Interviewer: How does a small protein grip a surface where greasy leucine and phenylalanine side chains lie among arginines and polar loops? That is the problem posed by this target, a nitroreductase family deazaflavin-dependent oxidoreductase from Actinomycetes.

The target sequence is: MSTSSTPPATGTPAVESAGRGRLRLQTAVDAAMRALLRSPLHRLLSAKLMIVTVVGRKTGRVYPNPVGYAESDGALLVGTAAGWRRNLRAGEPVRITWRGRERLADWEVISGEDEIAEPYRIILTQNPTHGRFAGIGLDADGNVEREQLRAAIGRGTVVVRLRPRSMR

The starting 64-residue minibinder is: DEEERELARIIIFVAYSIQIILDEIYEKNPDKLSEEVKRLYKKIRDEFSKIYEEYEYNYGDDDD

Modelled complex:
Amino acid sequence: MSTSSTPPATGTPAVESAGRGRLRLQTAVDAAMRALLRSPLHRLLSAKLMIVTVVGRKTGRVYPNPVGYAESDGALLVGTAAGWRRNLRAGEPVRITWRGRERLADWEVISGEDEIAEPYRIILTQNPTHGRFAGIGLDADGNVEREQLRAAIGRGTVVVRLRPRSMR
Amino acid sequence: DEEERELARIIIFVAYSIQIILDEIYEKNPDKLSEEVKRLYKKIRDEFSKIYEEYEYNYGDDDD
């Protein structure tokens, strides 16, 4: 009984070149975001959109995340269901790009319906675009719609409160 | 896939920025907009809301 040999089917990786192109796309997007924030529209966009830059807890890679926000009493409030917040490290500040400047900020994650209702009301008042995206609105009395907030919490919504550190 | 998540962040940045601008225009001058333009605005708004929902549910985790 003789065995026949079959040559292996091997592809040459064009995937490495495509992967490198996508990494350069990430760099180009970061540059485009910075340029947009410097445009004549910068006051409008920078009042409602910023970047929170985290370091992956497993990969060690740097991840810039565009987020909607609101300002309250020296703090920046971010409503999010996204997983980037799990890379925030206890005892370490987070890097933000806020109103065109890089800053370090202390952070706190606020969870639970009663705890995030007032922070979320502030977010929705200052950034109604976020409310449309998150499916959370205000009721007739100007308070957060609790059923909608509760549904968002079920999808993982929290509030991240950021306190930019003093430059002085 | 990290490359797919990176593209999703690009899409969300663009969509969020565009929607902020459109919401500002719509809210400041609703009486100057034709019914056709209002209909296009609502259509875009509805599509961007769907994209944002999908992003948060499927692509929001940077490290896992």

Designer: It has to cover the nonpolar patches while leaving charged groups with partners or water. This binder brings two helices and an acidic tail loop. All structures and effects discussed here are a prediction model's expectations, not measurements, and real binding may differ.

Interviewer: What does D62Y do in the tail?

Designer: Binder Asp62 rests against target Tyr63 and Trp84 and hydrogen-bonds to Tyr63 and Asn65. The mutation is predicted to stabilize the complex, so this becomes the working design. The tyrosine keeps both aromatic neighbours and the Asn65 bond, reaches target Val54, and bonds through its backbone to Asn87. Its ring probably covers this partly nonpolar patch better than a small carboxylate.

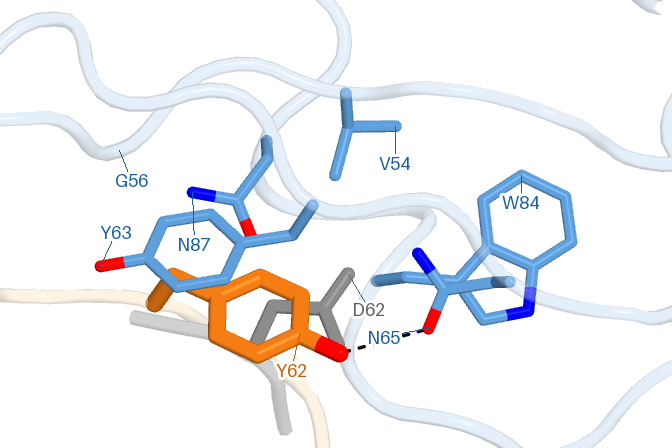
D62Y near target Val54, Tyr63, Asn65 and Trp84, with the old side chain gray, the new one orange and target residues blue. Only one of the repeated predictions is pictured each time, with dashes for its possible hydrogen bonds; some don't hold up in repeat predictions, and the text doesn't count them.

Interviewer: And F48N, in the second helix?

Designer: Binder Phe48 leans on target Phe133. The mutant comes out ahead in the prediction and is carried forward. Asparagine still touches that ring, so a large aromatic seems unnecessary here, though the contacts do not explain the gain.

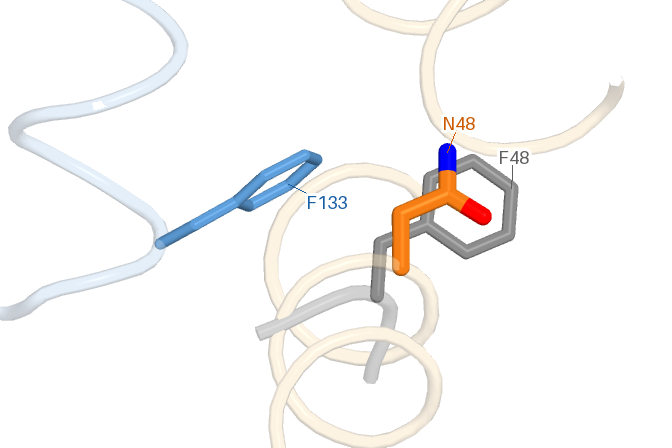
F48N beside target Phe133.

Interviewer: What about the neighbouring pair, S49T+Y52F?

Designer: Binder Ser49 only grazes target Arg132 and Phe133, while binder Tyr52 lies against Phe133. The pair is predicted to be advantageous, and both join the working design. Both new side chains contact Phe133. Adding a methyl and removing a hydroxyl may give that ring a more nonpolar surround, but neither mutation can be credited alone.

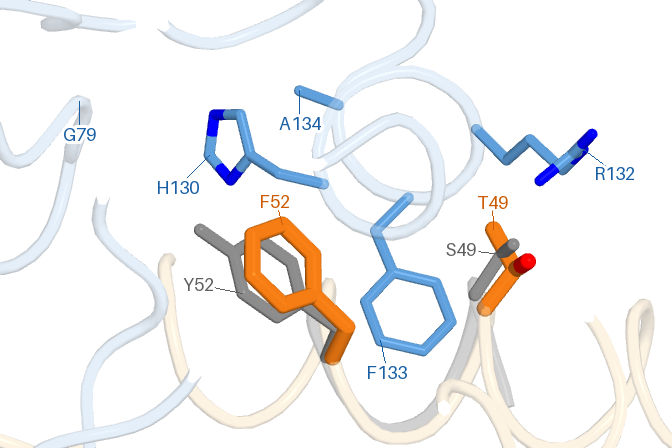
S49T+Y52F with target His130, Arg132, Phe133 and Ala134.

Interviewer: How does I20L+D63S fare?

Designer: In the first helix, binder Ile20 nestles among target Leu44, Leu45, Lys48, Leu49 and Thr129. In the tail, Asp63 forms a salt bridge with target Arg57. This mutant is far less likely to bind, by the model, and is dropped. Leucine misses Leu44, and serine gives up the salt bridge. Either the altered branching or the lost charge could be responsible.

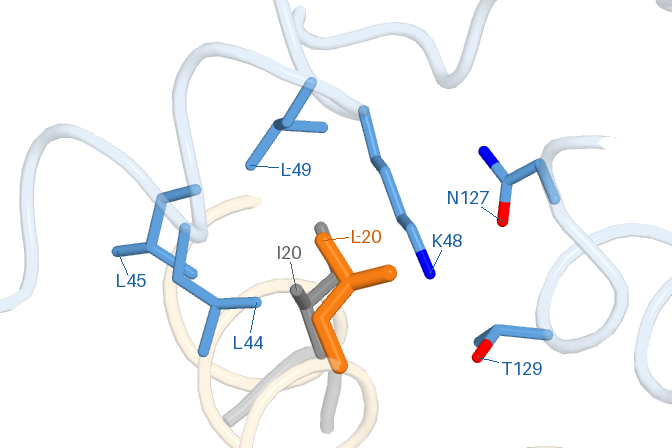
I20L among target Leu44, Leu45, Lys48, Leu49 and Thr129.

Interviewer: What happens with R9K+Y55I?

Designer: Binder Arg9 runs along the target strand from Tyr63 to Pro66, bonding to the Pro64 backbone, and binder Tyr55 hydrogen-bonds to target Asn65. The prediction puts this mutant far behind. Lysine bonds to Asn65 and touches Pro66, but isoleucine finds no steady partner, and binder Glu56 and Tyr57 lose bonds to target Thr80 and Arg155. The end of the second helix may be less well seated.

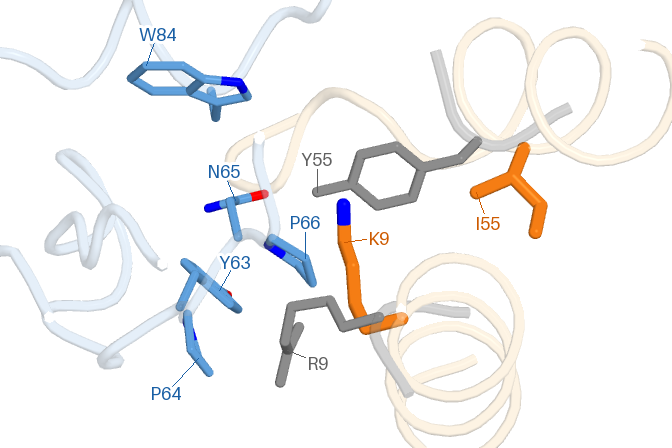
R9K+Y55I with target Tyr63, Pro64, Asn65, Pro66 and Trp84.

Interviewer: And Y16F+I20L?

Designer: Binder Tyr16 sits among target Leu49, Gly68, Thr129, His130 and Phe133, one turn from binder Ile20 in its leucine patch. Together the mutations are predicted to destabilize the complex greatly. Phenylalanine keeps the same neighbours, while leucine loses target Leu44 and Leu49. I20L now features in two large setbacks, which casts suspicion on it without isolating it.

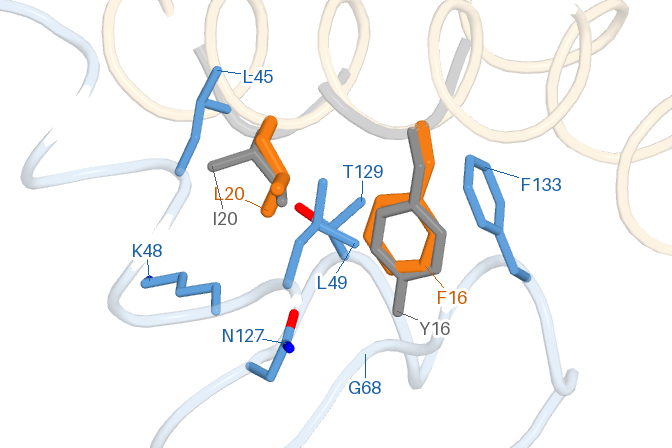
Y16F+I20L with target Leu45, Leu49, Gly68, Thr129 and Phe133.

Interviewer: What does Y59T change?

Designer: Binder Tyr59, at the end of the second helix, just brushes target Ala82. Replacing it is predicted to be very damaging. Threonine makes a backbone bond to target Asn65, but binder Gly60 loses its bond to target Trp84, and binder Asp61 its salt bridge to target Arg86. Perhaps the tyrosine helps position the tail.

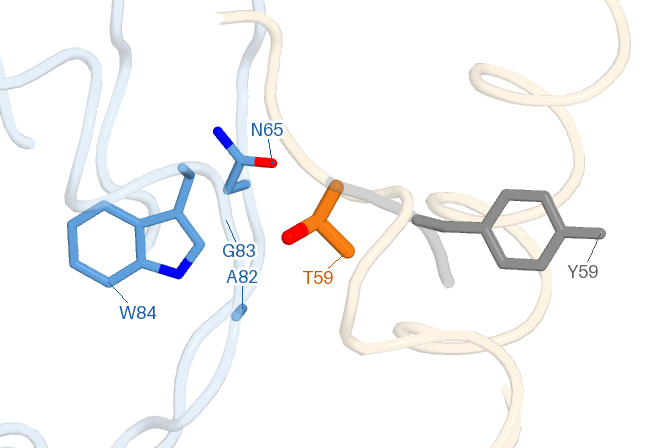
Y59T near target Asn65, Ala82, Gly83 and Trp84, with the old binder laid onto the new pose.

Interviewer: What about Y16E+N48D?

Designer: Binder Tyr16 occupies its largely nonpolar pocket, and both it and binder Asn48 touch target Phe133. The mutant comes out far behind in the prediction. The model cannot place it with confidence, so there are no new contacts to trust. A plausible cause is the cost of stripping water from two carboxylates near that ring.

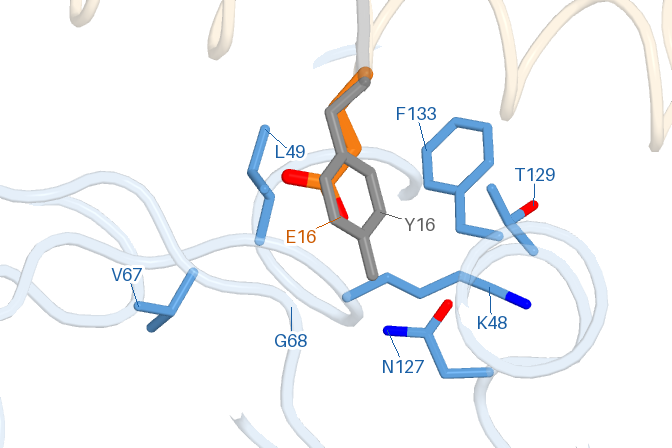
Y16E laid onto the earlier design's pose, near target Leu49, Gly68, Thr129 and Phe133.

Interviewer: And Y16M on its own?

Designer: This replaces the same ring between target Leu49 and Phe133, and by the model the mutant is much less likely to bind. Methionine keeps those two neighbours and reaches target Pro66 and Val67, but leaves Gly68, Thr129 and His130. Being hydrophobic is apparently not enough, and the pocket may need tyrosine's broad, rigid shape.

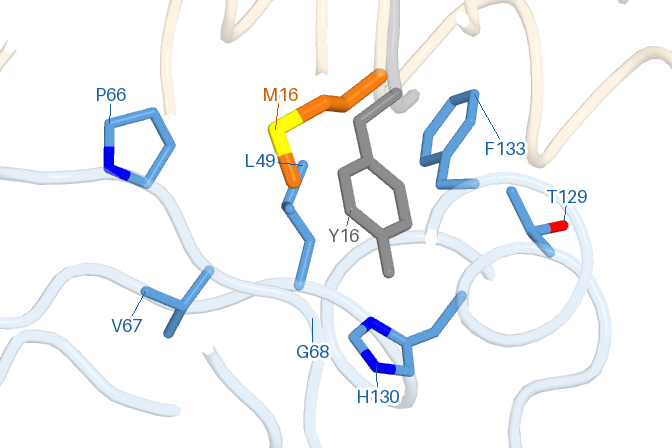
Y16M with target Leu49, Pro66, Val67, Gly68, Thr129 and Phe133.

Interviewer: How does E53Q turn out?

Designer: Binder Glu53 has only a glancing contact with target Phe133. The mutation is predicted to be tolerated, with no clear gain, so the working design stands. Glutamine adds a hydrogen bond to the Phe133 backbone, but at the edge of an interface such a bond may merely replace one to water.

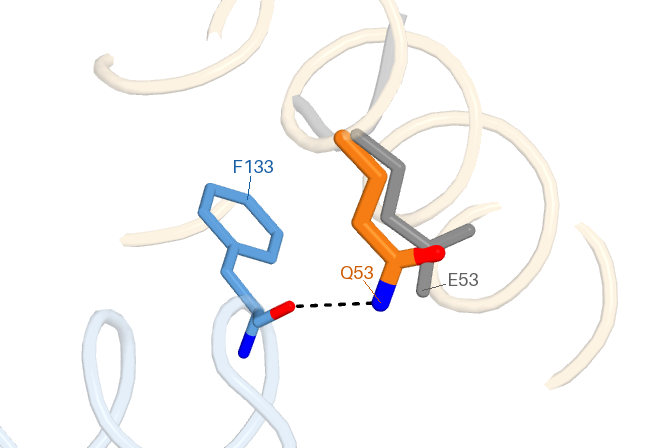
E53Q beside target Phe133.

Interviewer: What comes of T49V+Y62N?

Designer: Binder Thr49 touches target Phe133, and binder Tyr62 spreads across target Val54, Tyr63, Asn65, Trp84 and Asn87. The pair is predicted to destabilize the complex and is not kept. Valine preserves the Phe133 contact, whereas asparagine keeps the Asn65 bond but loses Asn87. That fits a preference for a large ring in the tail, though valine may share the blame.

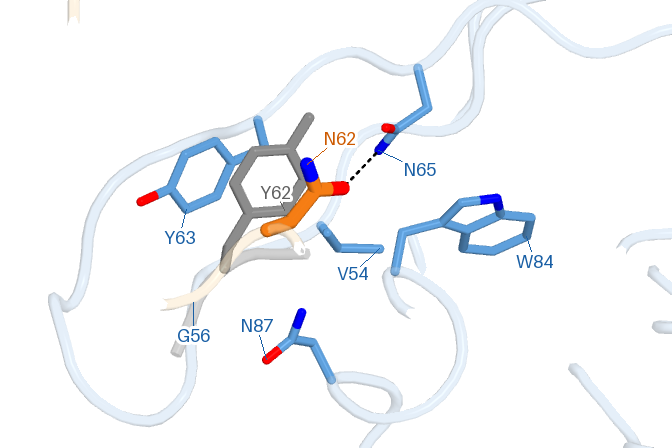
Y62N with target Val54, Tyr63, Asn65, Trp84 and Asn87.

Interviewer: And E3R+F13I, in the first helix?

Designer: Binder Glu3 touches target Arg22, and binder Phe13 meets target Met33, Leu49 and Pro66. The mutant comes out about level in the prediction and is not adopted. Arginine has no lasting contact, while isoleucine retains Met33 and Pro66. A smaller hydrophobic side chain may be enough there.

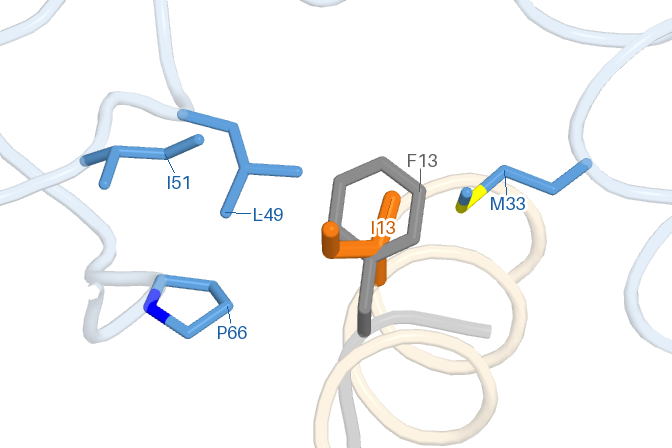
F13I with target Met33, Leu49, Ile51 and Pro66.

Interviewer: What does Y41D do?

Designer: Binder Tyr41 scarcely reaches target Arg132. The mutation is predicted to be strongly damaging. Aspartate makes no steady contact, binder Glu27 loses its salt bridge to Arg132, and binder Thr49 comes away from target Phe133. Aspartate is a poor helix former, so it may disturb how the binder holds its helices.

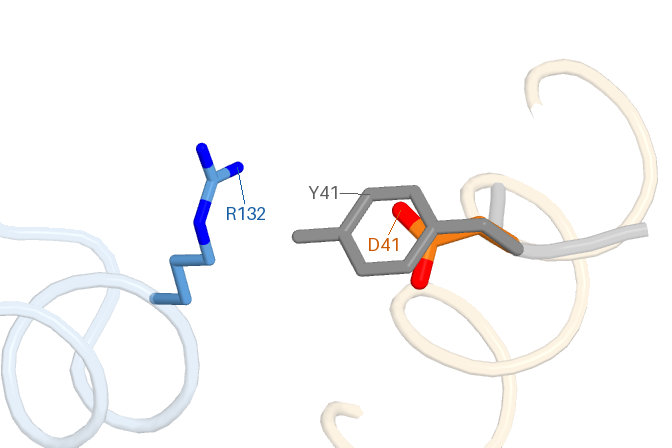
Y41D near target Arg132.

Interviewer: How about E24Y+R45L?

Designer: Binder Glu24 touches target Leu44 and forms a salt bridge with Lys48, while binder Arg45 sits close to the equally positive target Arg132. This mutant is more likely to bind, by the model, and becomes the working design. Tyrosine keeps Leu44 without the salt bridge, leucine settles against target Arg132 and Phe133, and binder Tyr41 gains a bond to Arg132. Trading repulsion for nonpolar contact is a likely reason, although the two mutations are not separated.

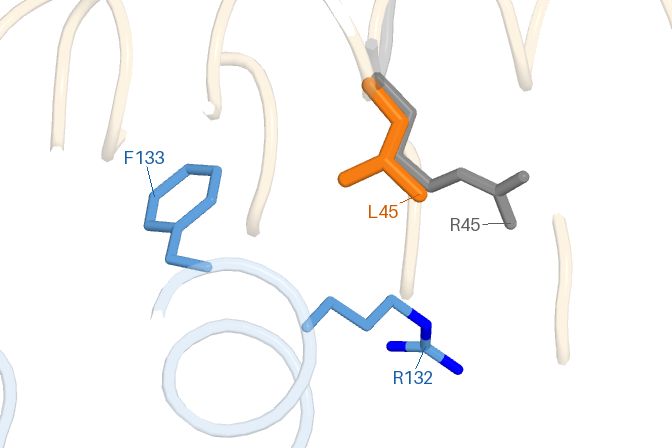
R45L beside target Arg132 and Phe133.

Interviewer: What happens with R9S+F52W?

Designer: Binder Arg9 now contacts target Pro64 and Pro66, with its bond to the Pro64 backbone, and binder Phe52 meets target Phe133. The pair is predicted to be tolerated, without displacing the working design. Serine hardly reaches the prolines, while tryptophan adds target Ala134. Either the arginine is dispensable or a gain offsets its loss, so the earlier R9K+Y55I result cannot simply be blamed on losing it.

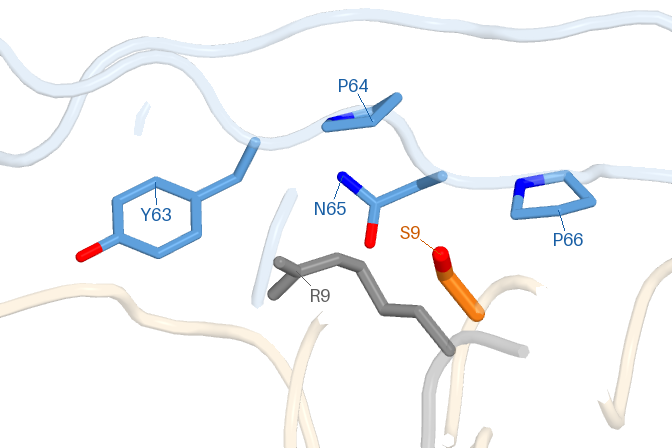
R9S along target Tyr63, Pro64, Asn65 and Pro66.

Interviewer: And I12A?

Designer: Binder Ile12 rests on target Pro66. The alanine mutant falls behind in the prediction, so isoleucine stays. Alanine has no steady contact, and binder Glu56 loses its bonds to target Thr80 and Ala81. A lone methyl is probably too short to cover the proline.

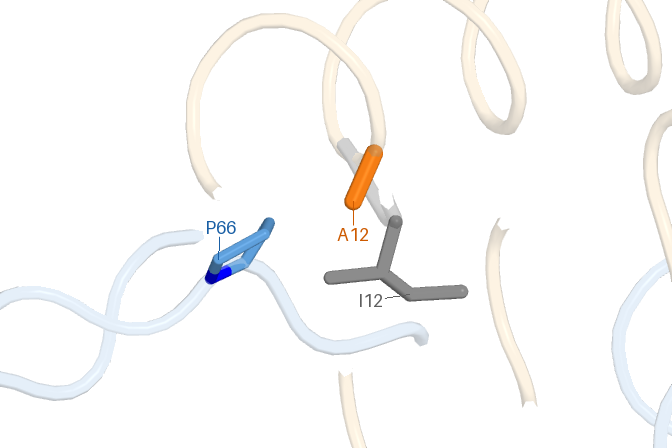
I12A beside target Pro66.

Interviewer: Where does I21W+D64H land?

Designer: Binder Ile21 touches target Leu41 and Leu45, and binder Asp64 hydrogen-bonds to target Thr59 and Tyr63. By the model, binding is about as likely as before, and neither mutation is kept. Tryptophan holds only Leu41, and histidine bonds to target Arg86 instead. The tip of the tail seems able to exchange partners.

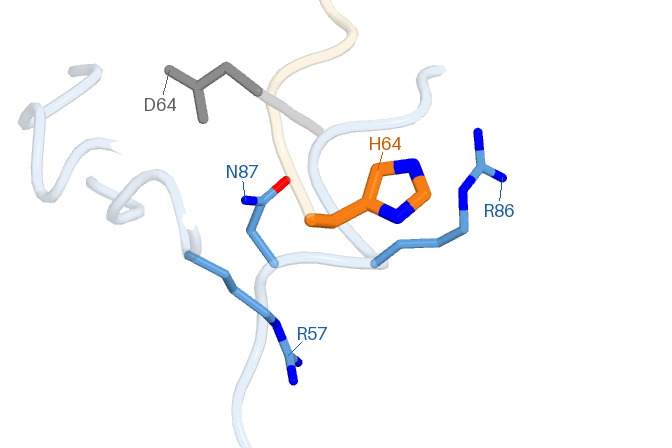
D64H near target Arg57, Arg86 and Asn87, with the old binder laid onto the new pose.

Interviewer: What about E56P?

Designer: Binder Glu56 hydrogen-bonds to target Thr80 and the Ala81 backbone. Proline is predicted to destabilize the complex severely. It makes neither bond and only skims target Ala82 and Trp84, while binder Tyr55 and Gly60 lose bonds too. Lacking a backbone NH, proline probably also distorts the helix leading into the tail.

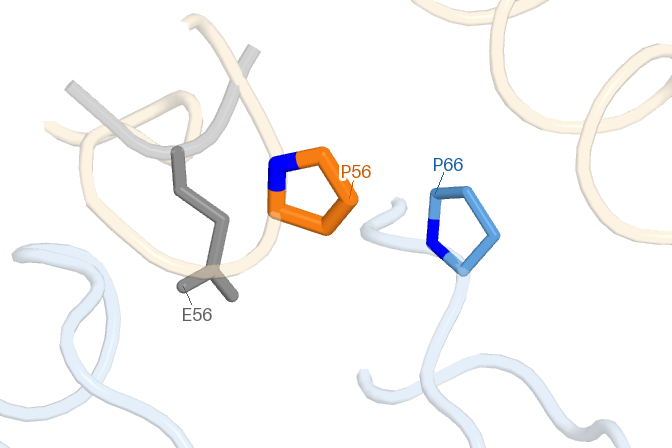
E56P with target Pro66, the old binder laid onto the new pose.

Interviewer: And E2G+Q19W?

Designer: Binder Glu2 forms a salt bridge with target Arg61 and a hydrogen bond with Tyr63, while binder Gln19 lies against target Thr129 and Phe133. The prediction leaves this mutant far behind, with no reliable placement on the target. Glycine removes a charge pair and tryptophan may be too bulky, but their effects cannot be told apart.

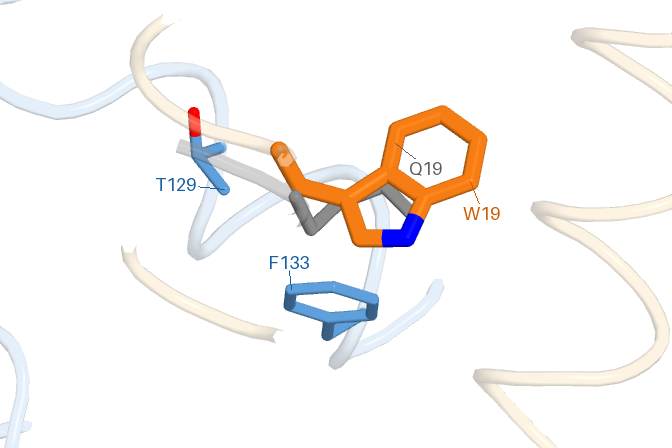
Q19W near target Thr129 and Phe133.

Interviewer: Which design is best overall?

Designer: The one carrying E24Y+R45L+F48N+S49T+Y52F+D62Y. By the model it is far more likely to bind than the starting design, and its interface is predicted with confidence.

Its sequence is: DEEERELARIIIFVAYSIQIILDYIYEKNPDKLSEEVKRLYKKILDENTKIFEEYEYNYGDYDD

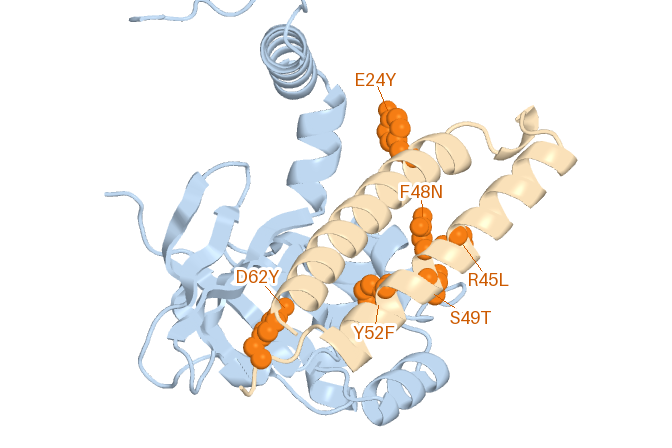
The whole final complex, with the target pale blue, the binder pale orange and side chains that differ from the start as orange spheres.

Interviewer: So what does this target want from a binder?

Designer: The predictions favor a first helix with well-fitted, largely nonpolar side chains: Tyr16 between target Leu49 and Phe133, Ile12 on target Pro66, and probably Ile20 in the leucine patch. They favor uncharged residues around target Phe133, supplied by binder Gln19, Leu45, Asn48, Thr49 and Phe52. Target Arg132 is met by the binder's acidic Asp23 and Glu27 and a hydrogen bond from its Tyr41.

Toward the tail, they favor binder Glu56 bonding to target Thr80 and Ala81, a tyrosine at binder position 62 against target Val54 and Trp84, and acids facing target Arg57 and Arg86. Binder positions 3, 13, 21, 53 and 64 look more forgiving.

They argue against shortening binder Ile12, replacing Tyr16 or putting proline at position 56, and more tentatively against acids beside target Phe133 or a positive charge beside Arg132. They also favor keeping binder Tyr41 and Tyr59, a reminder that a side chain with little direct contact is not necessarily free to change.